Fitting a nanobody to a lipoyl-binding domain

How does a binder grip a surface where charged side chains, nonpolar groups and exposed backbone lie side by side? It must cover the nonpolar parts while compensating polar groups for the water they lose. This is the problem posed by a site of strands and loops on a lipoyl-binding domain-containing protein from Actinomycetota.

The target sequence is: MTEVRLPKPGDAITEAEVTEFFVDNGASVSEGDRLYSIATDKAEMDIEAPSSGTVSWKVEEGGTYQVGTAVAVIS

The starting nanobody is: EVQLVESGGGLVQPGRSLTLSCAASGFIEDFKQVGWYRQAPGKQRELVAAINGIMKMYHDSVKGRFTISRDNAKNSIYLQMNSLRPEDTALYYCAADPRDSPGDFYWGQGTQVTVSS

Co-folded model of the target and the binder:
């Protein structure tokens, strides 16, 4: 089981918007697949799946969350 | 105390490739996030690519062209830059965040990448 946390998108950034999920809740992914994207006023970043497994989203697409928030679990 | 030393920068033509290296004086497995930032003249420093734990992330402008990697045996972080464009011209910094906390980054001195004809 791998917990996916919202990463720091820049050295002064404390929050980011989760702009798009690239896979559905409950879908299978492989390590390295595009998992979701985040945005700030300074950057848009694609986040890759860190492991293979089934994705369970813990947040909503379009929401803004603090760095370190659990976004998904891959099991 | 951690020291980061970048290398591999240079002047290249558009469409070509470079590999940046970052040698660390501490075990990079101890850092929550490691990555590459860049700063072009007159612009703010921006995150290019990072590894957070085993999770990789890429700035939208470089996805599909750049690949970040980490070699724990060599205590090094790499950035493979393919299909370079003039807008990739910047000073590239290696950075490490030991605890995913604000203000706790370690920074290298930077290596210059210049993409021009």
């Amino acid at each position: 089981m791998t917990e996916v946390r919202l990463p720091k998108p820049g050295d002064a950034i404390t929050e980011a918007e989760v702009t798009e999920f690239f896979v559905d809740n409950g879908a299978s992914v492989s390590e390295g697949d595009r998992l979701y994207s985040i945005a700030t006023d300074k950057a848009e970043m694609d986040i890759e799946a860190p492991s293979s497994g089934t994705v369970s989203w813990k947040v909503e697409e379009g929401g803004t969350y603090q760095v370190g928030t659990a976004v998904a679990v891959i099991s | 105390e951690v020291q980061l030393v970048e290398s591999g920068g240079g002047l290249v033509q558009p469409g070509r490739s470079l590999t940046l290296s970052c040698a660390a004086s501490g075990f990079i497995e101890d850092f929550k996030q490691v990555g590459w930032y860049r700063q072009a003249p007159g612009k703010q420093r921006e995150l290019v690519a990072a590894i957070n734990g085993i999770m990789k992330m890429y700035h939208d402008s470089v996805k599909g062209r750049f690949t970040i990697s980490r070699d724990n045996a060599k205590n090094s972080i790499y950035l493979q830059m393919n299909s370079l464009r003039p807008e990739d011209t910047a000073l590239y910094y290696c950075a490490a965040d030991p605890r995913d906390s604000p203000g706790d980054f370690y920074w290298g001195q930077g290596t210059q990448v210049t993409v021009s004809s």

Every structure and outcome here reflects a computational view of the interface, and none is a laboratory measurement. Residues are numbered sequentially along each chain, without an antibody numbering scheme. Each variant is made from the best design so far and compared with it.

Relative to the starting design, the binder carrying M57Y shows a large loss of predicted affinity. Binder M57, in CDR2, lies against the target's nonpolar P7, M45 and I47. With tyrosine there, no reliable bound arrangement emerges, so the new contacts are unknown. A rigid ring probably fits this patch less easily than a flexible methionine.

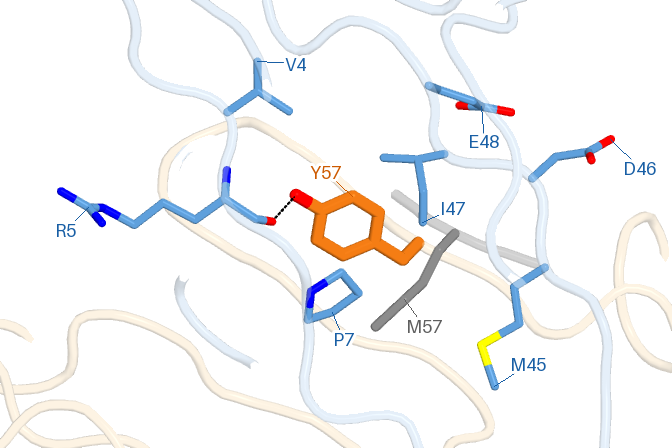
M57Y is shown with target P7, M45 and I47, with the old side chain gray, the new one orange and target residues blue. In every panel, a dashed line is a polar contact in that particular model; the discussion ignores those that don't recur across predictions.

If the binder is edited by N52L, it is expected to bind less strongly. N52, also in CDR2, touches target P7, and the leucine variant cannot be placed with confidence. Although leucine seems a natural partner for a proline ring, the result suggests that this position needs polarity or a different shape.

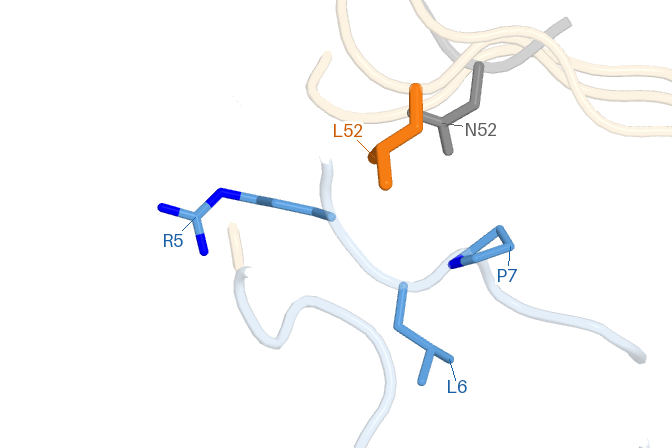
N52L is shown with target R5, L6 and P7.

Next comes H59Y, which diminishes predicted binding. The CDR2 histidine rests against target M45, whereas the tyrosine variant has no dependable docking geometry. The larger ring may be hard to accommodate beside the target strand, and H59 stays.

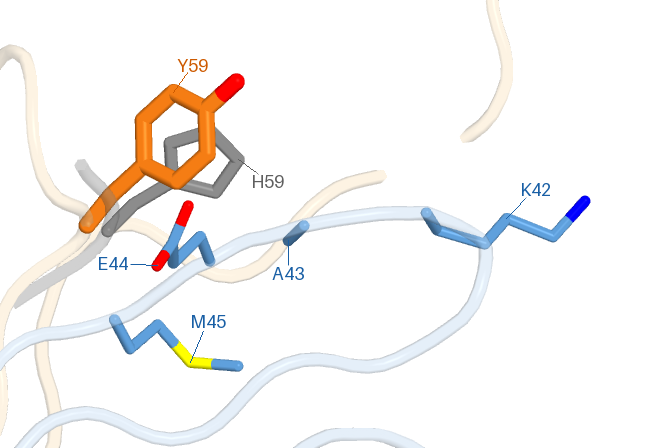
H59Y is shown with target K42, A43, E44 and M45.

Owing to M57F, the modelled complex weakens greatly. Methionine's contacts with target P7, M45 and I47 again give way to an uncertain placement. Phenylalanine lacks tyrosine's hydroxyl yet also fares badly, which points to the bulk or rigidity of the ring as their shared difficulty.

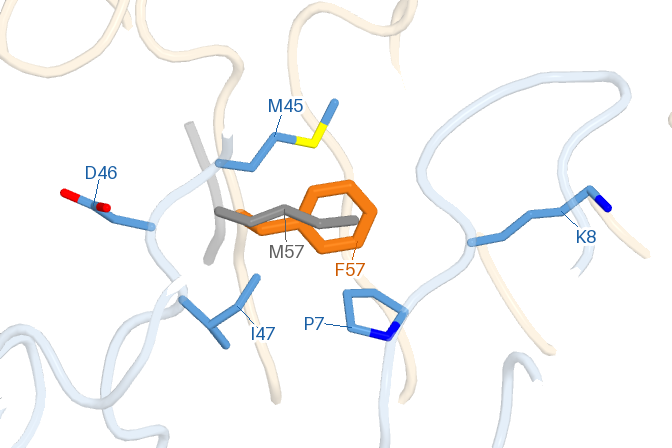
M57F is shown with target P7, M45 and I47.

Should Y58A be made, recognition of the target is predicted to deteriorate. Y58 in CDR2 forms a backbone-to-backbone hydrogen bond with target D46 and leans on target E48. The alanine variant yields no trustworthy complex. Alanine could in principle make the same backbone bond, so the missing ring is the likelier cause.

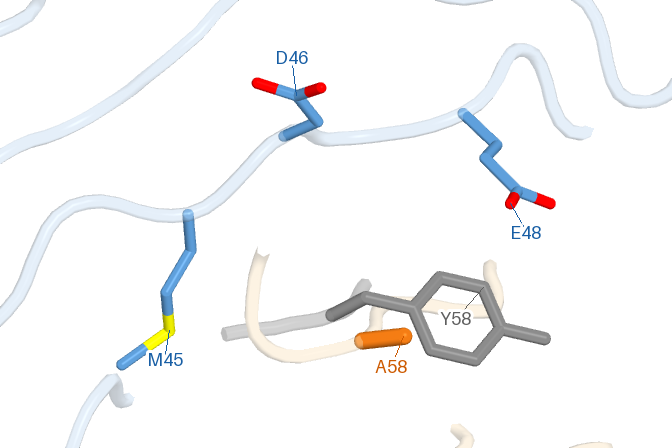
Y58A is shown with target M45, D46 and E48.

The binder is changed by N52E, and what follows is stronger predicted binding. Glutamate keeps asparagine's contact with target P7 and adds a hydrogen bond to the backbone of target K8. Its extra reach plausibly brings an acceptor to a backbone amide, something leucine cannot offer. This variant becomes the best design so far.

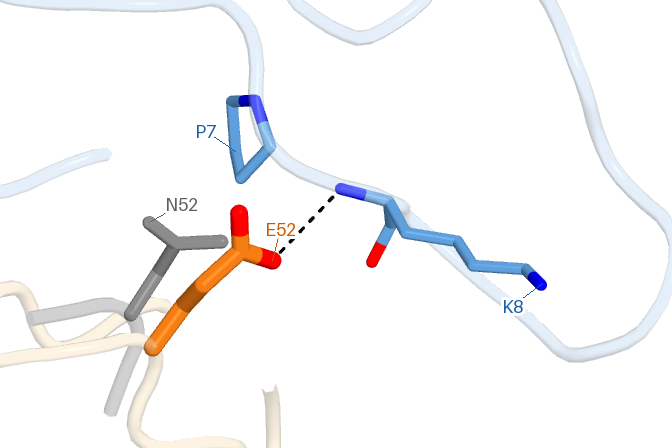
N52E is shown with target P7 and K8.

Compared with that design, the binder carrying Q33G shows a steep drop in predicted affinity. Q33, in CDR1, hydrogen-bonds to the backbone of target K8, and with glycine the binding geometry is unresolved. Glycine removes the side chain and makes the backbone more flexible, and either effect could contribute.

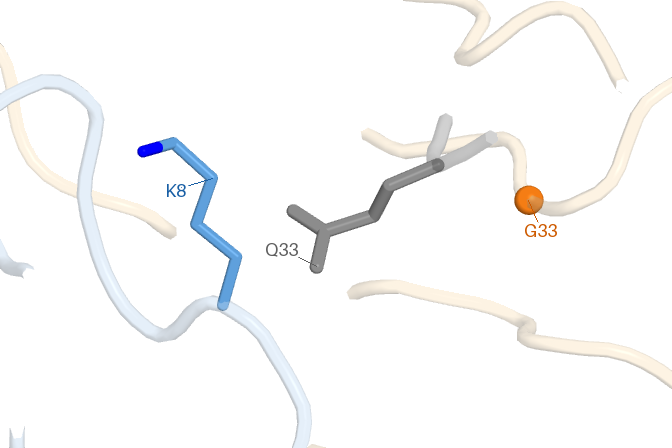
Q33G is shown with target K8.

If the swap is F105Y, the binder is expected to hold the target more strongly. At this CDR3 position both rings lie against target K8 and D11, while elsewhere binder M57 gains a contact with target P9. A hydroxyl may suit these charged surroundings, though no new hydrogen bond appears. Y105 is carried forward with E52.

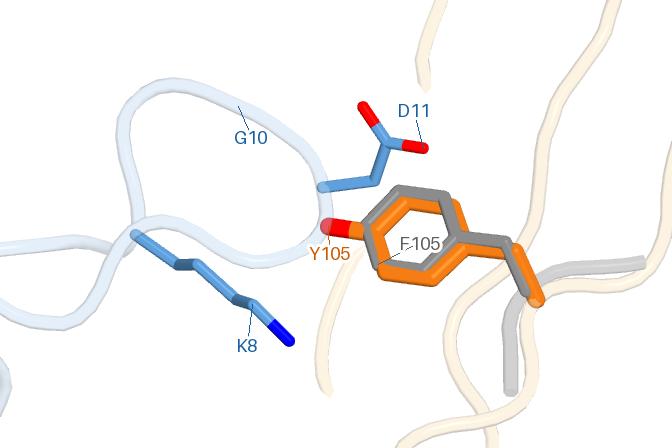
F105Y is shown with target K8, G10 and D11.

Here Y58F is examined, and it enhances predicted binding. Phenylalanine preserves both the backbone bond to target D46 and the contact with target E48, and binder M55 now reaches target R5. Read alongside Y58A, this suggests that the ring is useful and the hydroxyl dispensable, although the local contacts do not explain the gain. F58 is kept.

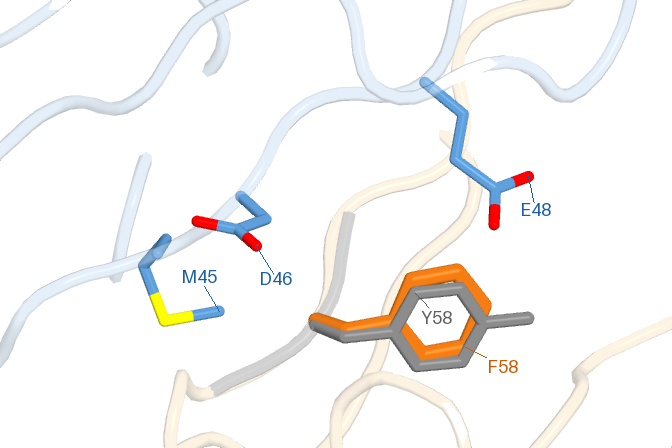
Y58F is shown with target M45, D46 and E48.

With Y105R, the computed complex weakens sharply. Arginine trades the ring's packing against target K8 and D11 for a salt bridge to D11. Elsewhere, binder D97 loses its salt bridge to target K8, and binder K63 loses contact with target R34. The new ion pair apparently cannot replace the ring, perhaps because it also brings positive charge near K8.

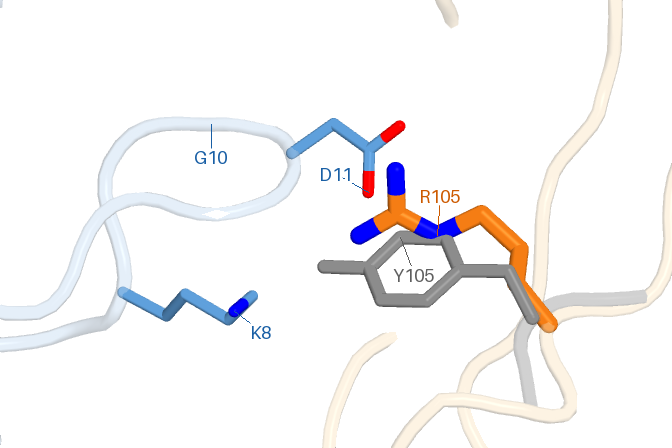
Y105R is shown with target K8, G10 and D11.

Should F58R be introduced, modelled recognition deteriorates severely. The backbone bond to target D46 survives, and packing against target E48 becomes a salt bridge with it. Exposed ion pairs often yield little because water already solvates both partners well. The flat face of a ring probably serves better here than a complementary charge.

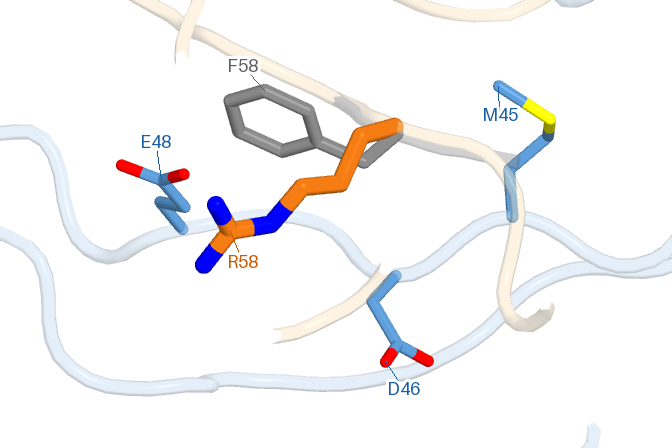
F58R is shown with target M45, D46 and E48.

The binder is changed by I54L, with essentially no net effect on predicted binding. Either isomer at this CDR2 position touches target P50. Binder M55 and K63 lose their respective contacts with target R5 and R34, which suggests that those contacts contribute little. The best design so far retains I54.

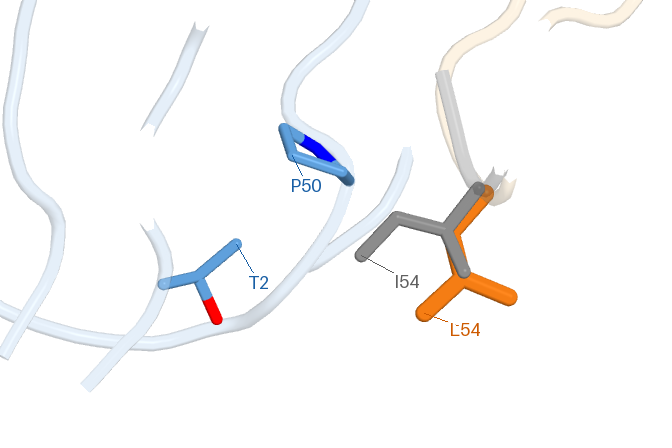
I54L is shown with target T2 and P50.

Against the best design so far, the E52R variant shows a large loss of computed affinity. Arginine still meets target P7 but lacks glutamate's hydrogen bond to the K8 backbone, and a new packing contact between binder Q33 and target K8 does not compensate. Arginine's side chain cannot accept a hydrogen bond, and its charge may be unwelcome beside the target lysine.

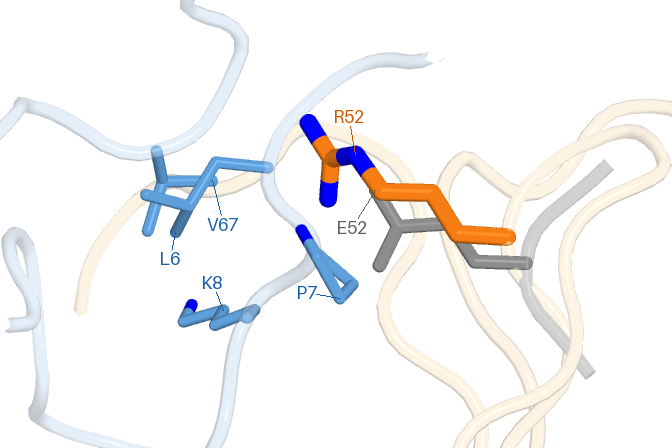
E52R is shown with target L6, P7, K8 and V67.

If the binder receives Q33D, it is predicted to bind much less strongly. Glutamine's hydrogen bond to the target K8 backbone is gone, and aspartate only grazes that residue. Binder Y37 also loses its bond to the target D11 backbone, while binder Y105 and M55 lose contact with target K8 and R5, respectively. Together with Q33G, this suggests that glutamine's length and amide help seat the target loop.

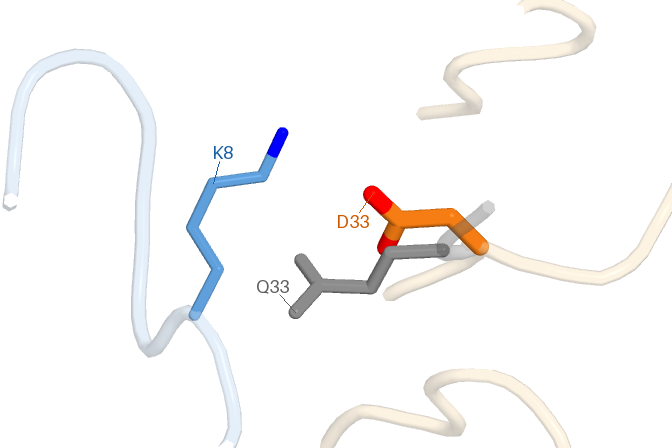
Q33D is shown with target K8.

Now I54N is examined, and computed binding is enhanced. Asparagine touches target P50 as isoleucine does, and binder Y37 gains contact with target G10. Meanwhile binder E52 loses its bond to the target K8 backbone, and binder M55 and K63 part from target R5 and R34. These contacts do not readily explain the gain, though a small polar residue may suit the CDR2 turn. N54 is carried forward.

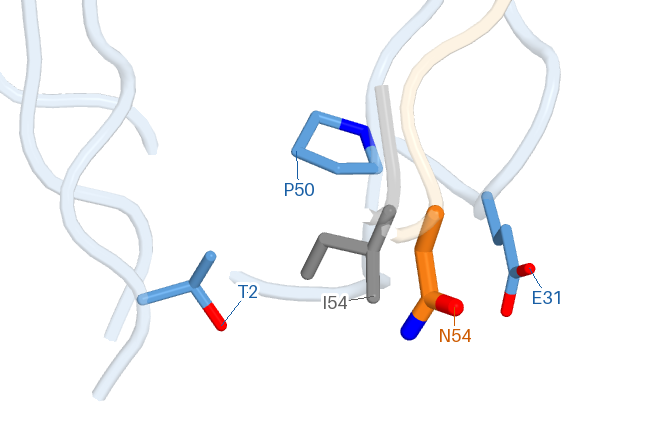
I54N is shown with target T2, E31 and P50.

Owing to F58P, the predicted complex becomes far weaker. Phenylalanine bonds through its backbone to target D46 and covers target E48, whereas the proline variant finds no convincing placement. Proline has no backbone amide hydrogen and fits poorly in paired strands, so it probably disrupts the pairing as well as removing the aromatic ring.

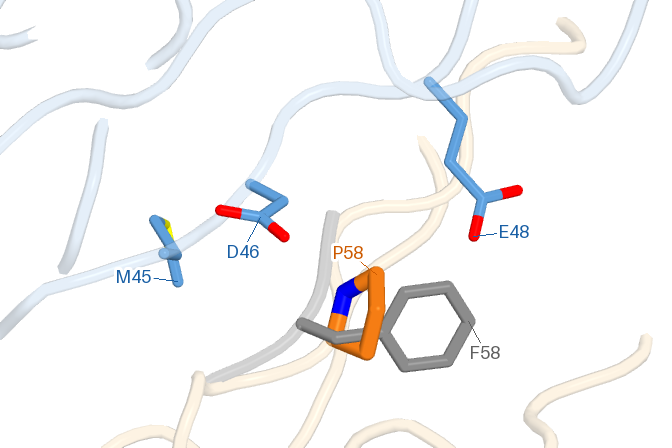
F58P is shown with target M45, D46 and E48.

The best design overall carries N52E+I54N+Y58F+F105Y. It is predicted to bind far better than the starting nanobody, and its interface is modelled with confidence.

Its sequence is: EVQLVESGGGLVQPGRSLTLSCAASGFIEDFKQVGWYRQAPGKQRELVAAIEGNMKMFHDSVKGRFTISRDNAKNSIYLQMNSLRPEDTALYYCAADPRDSPGDYYWGQGTQVTVSS

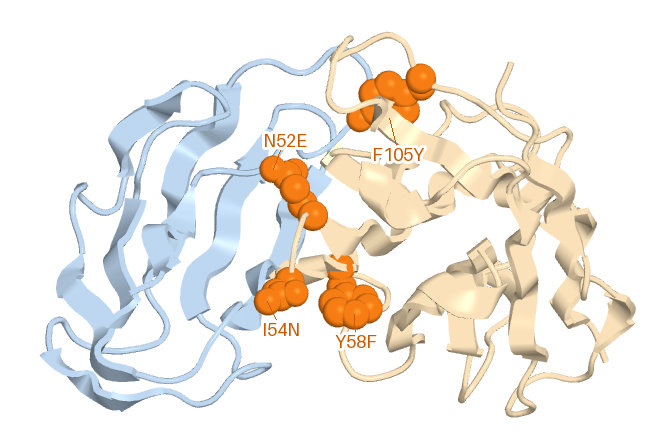
The whole final complex is shown with the target pale blue, the binder pale orange and the side chains that differ from the start as orange spheres.

The predictions favor a binder that pairs with the target's strand, backbone to backbone, through binder K56, F58 and D60 opposite target E48, D46 and E44. Beside this pairing, a flexible methionine at binder position 57 covers target P7, P9, M45 and I47, supported by binder L47, M55 and H59. Position 58 does best with an aromatic ring, phenylalanine ahead of tyrosine.

At the target loop from P7 to D11, the predictions favor glutamine at binder position 33 to reach the K8 backbone, and tyrosine at 105 to lie against K8 and D11, with binder Y37 and W107 also meeting D11. Glutamate is the best residue tried at 52, although its hydrogen bond is absent from the final complex and so may not be the whole reason. At 54, next to target P50, asparagine is preferred to isoleucine or leucine.

The swaps to avoid, on these predictions, are aromatic rings at 57, tyrosine at 59, glycine or aspartate at 33, leucine at 52, and alanine or proline at 58. Arginine fares badly at 52, 58 and 105, even where it forms a salt bridge. Despite its acidic side chains, this site appears to reward backbone hydrogen bonds and well-fitted packing more than added positive charge.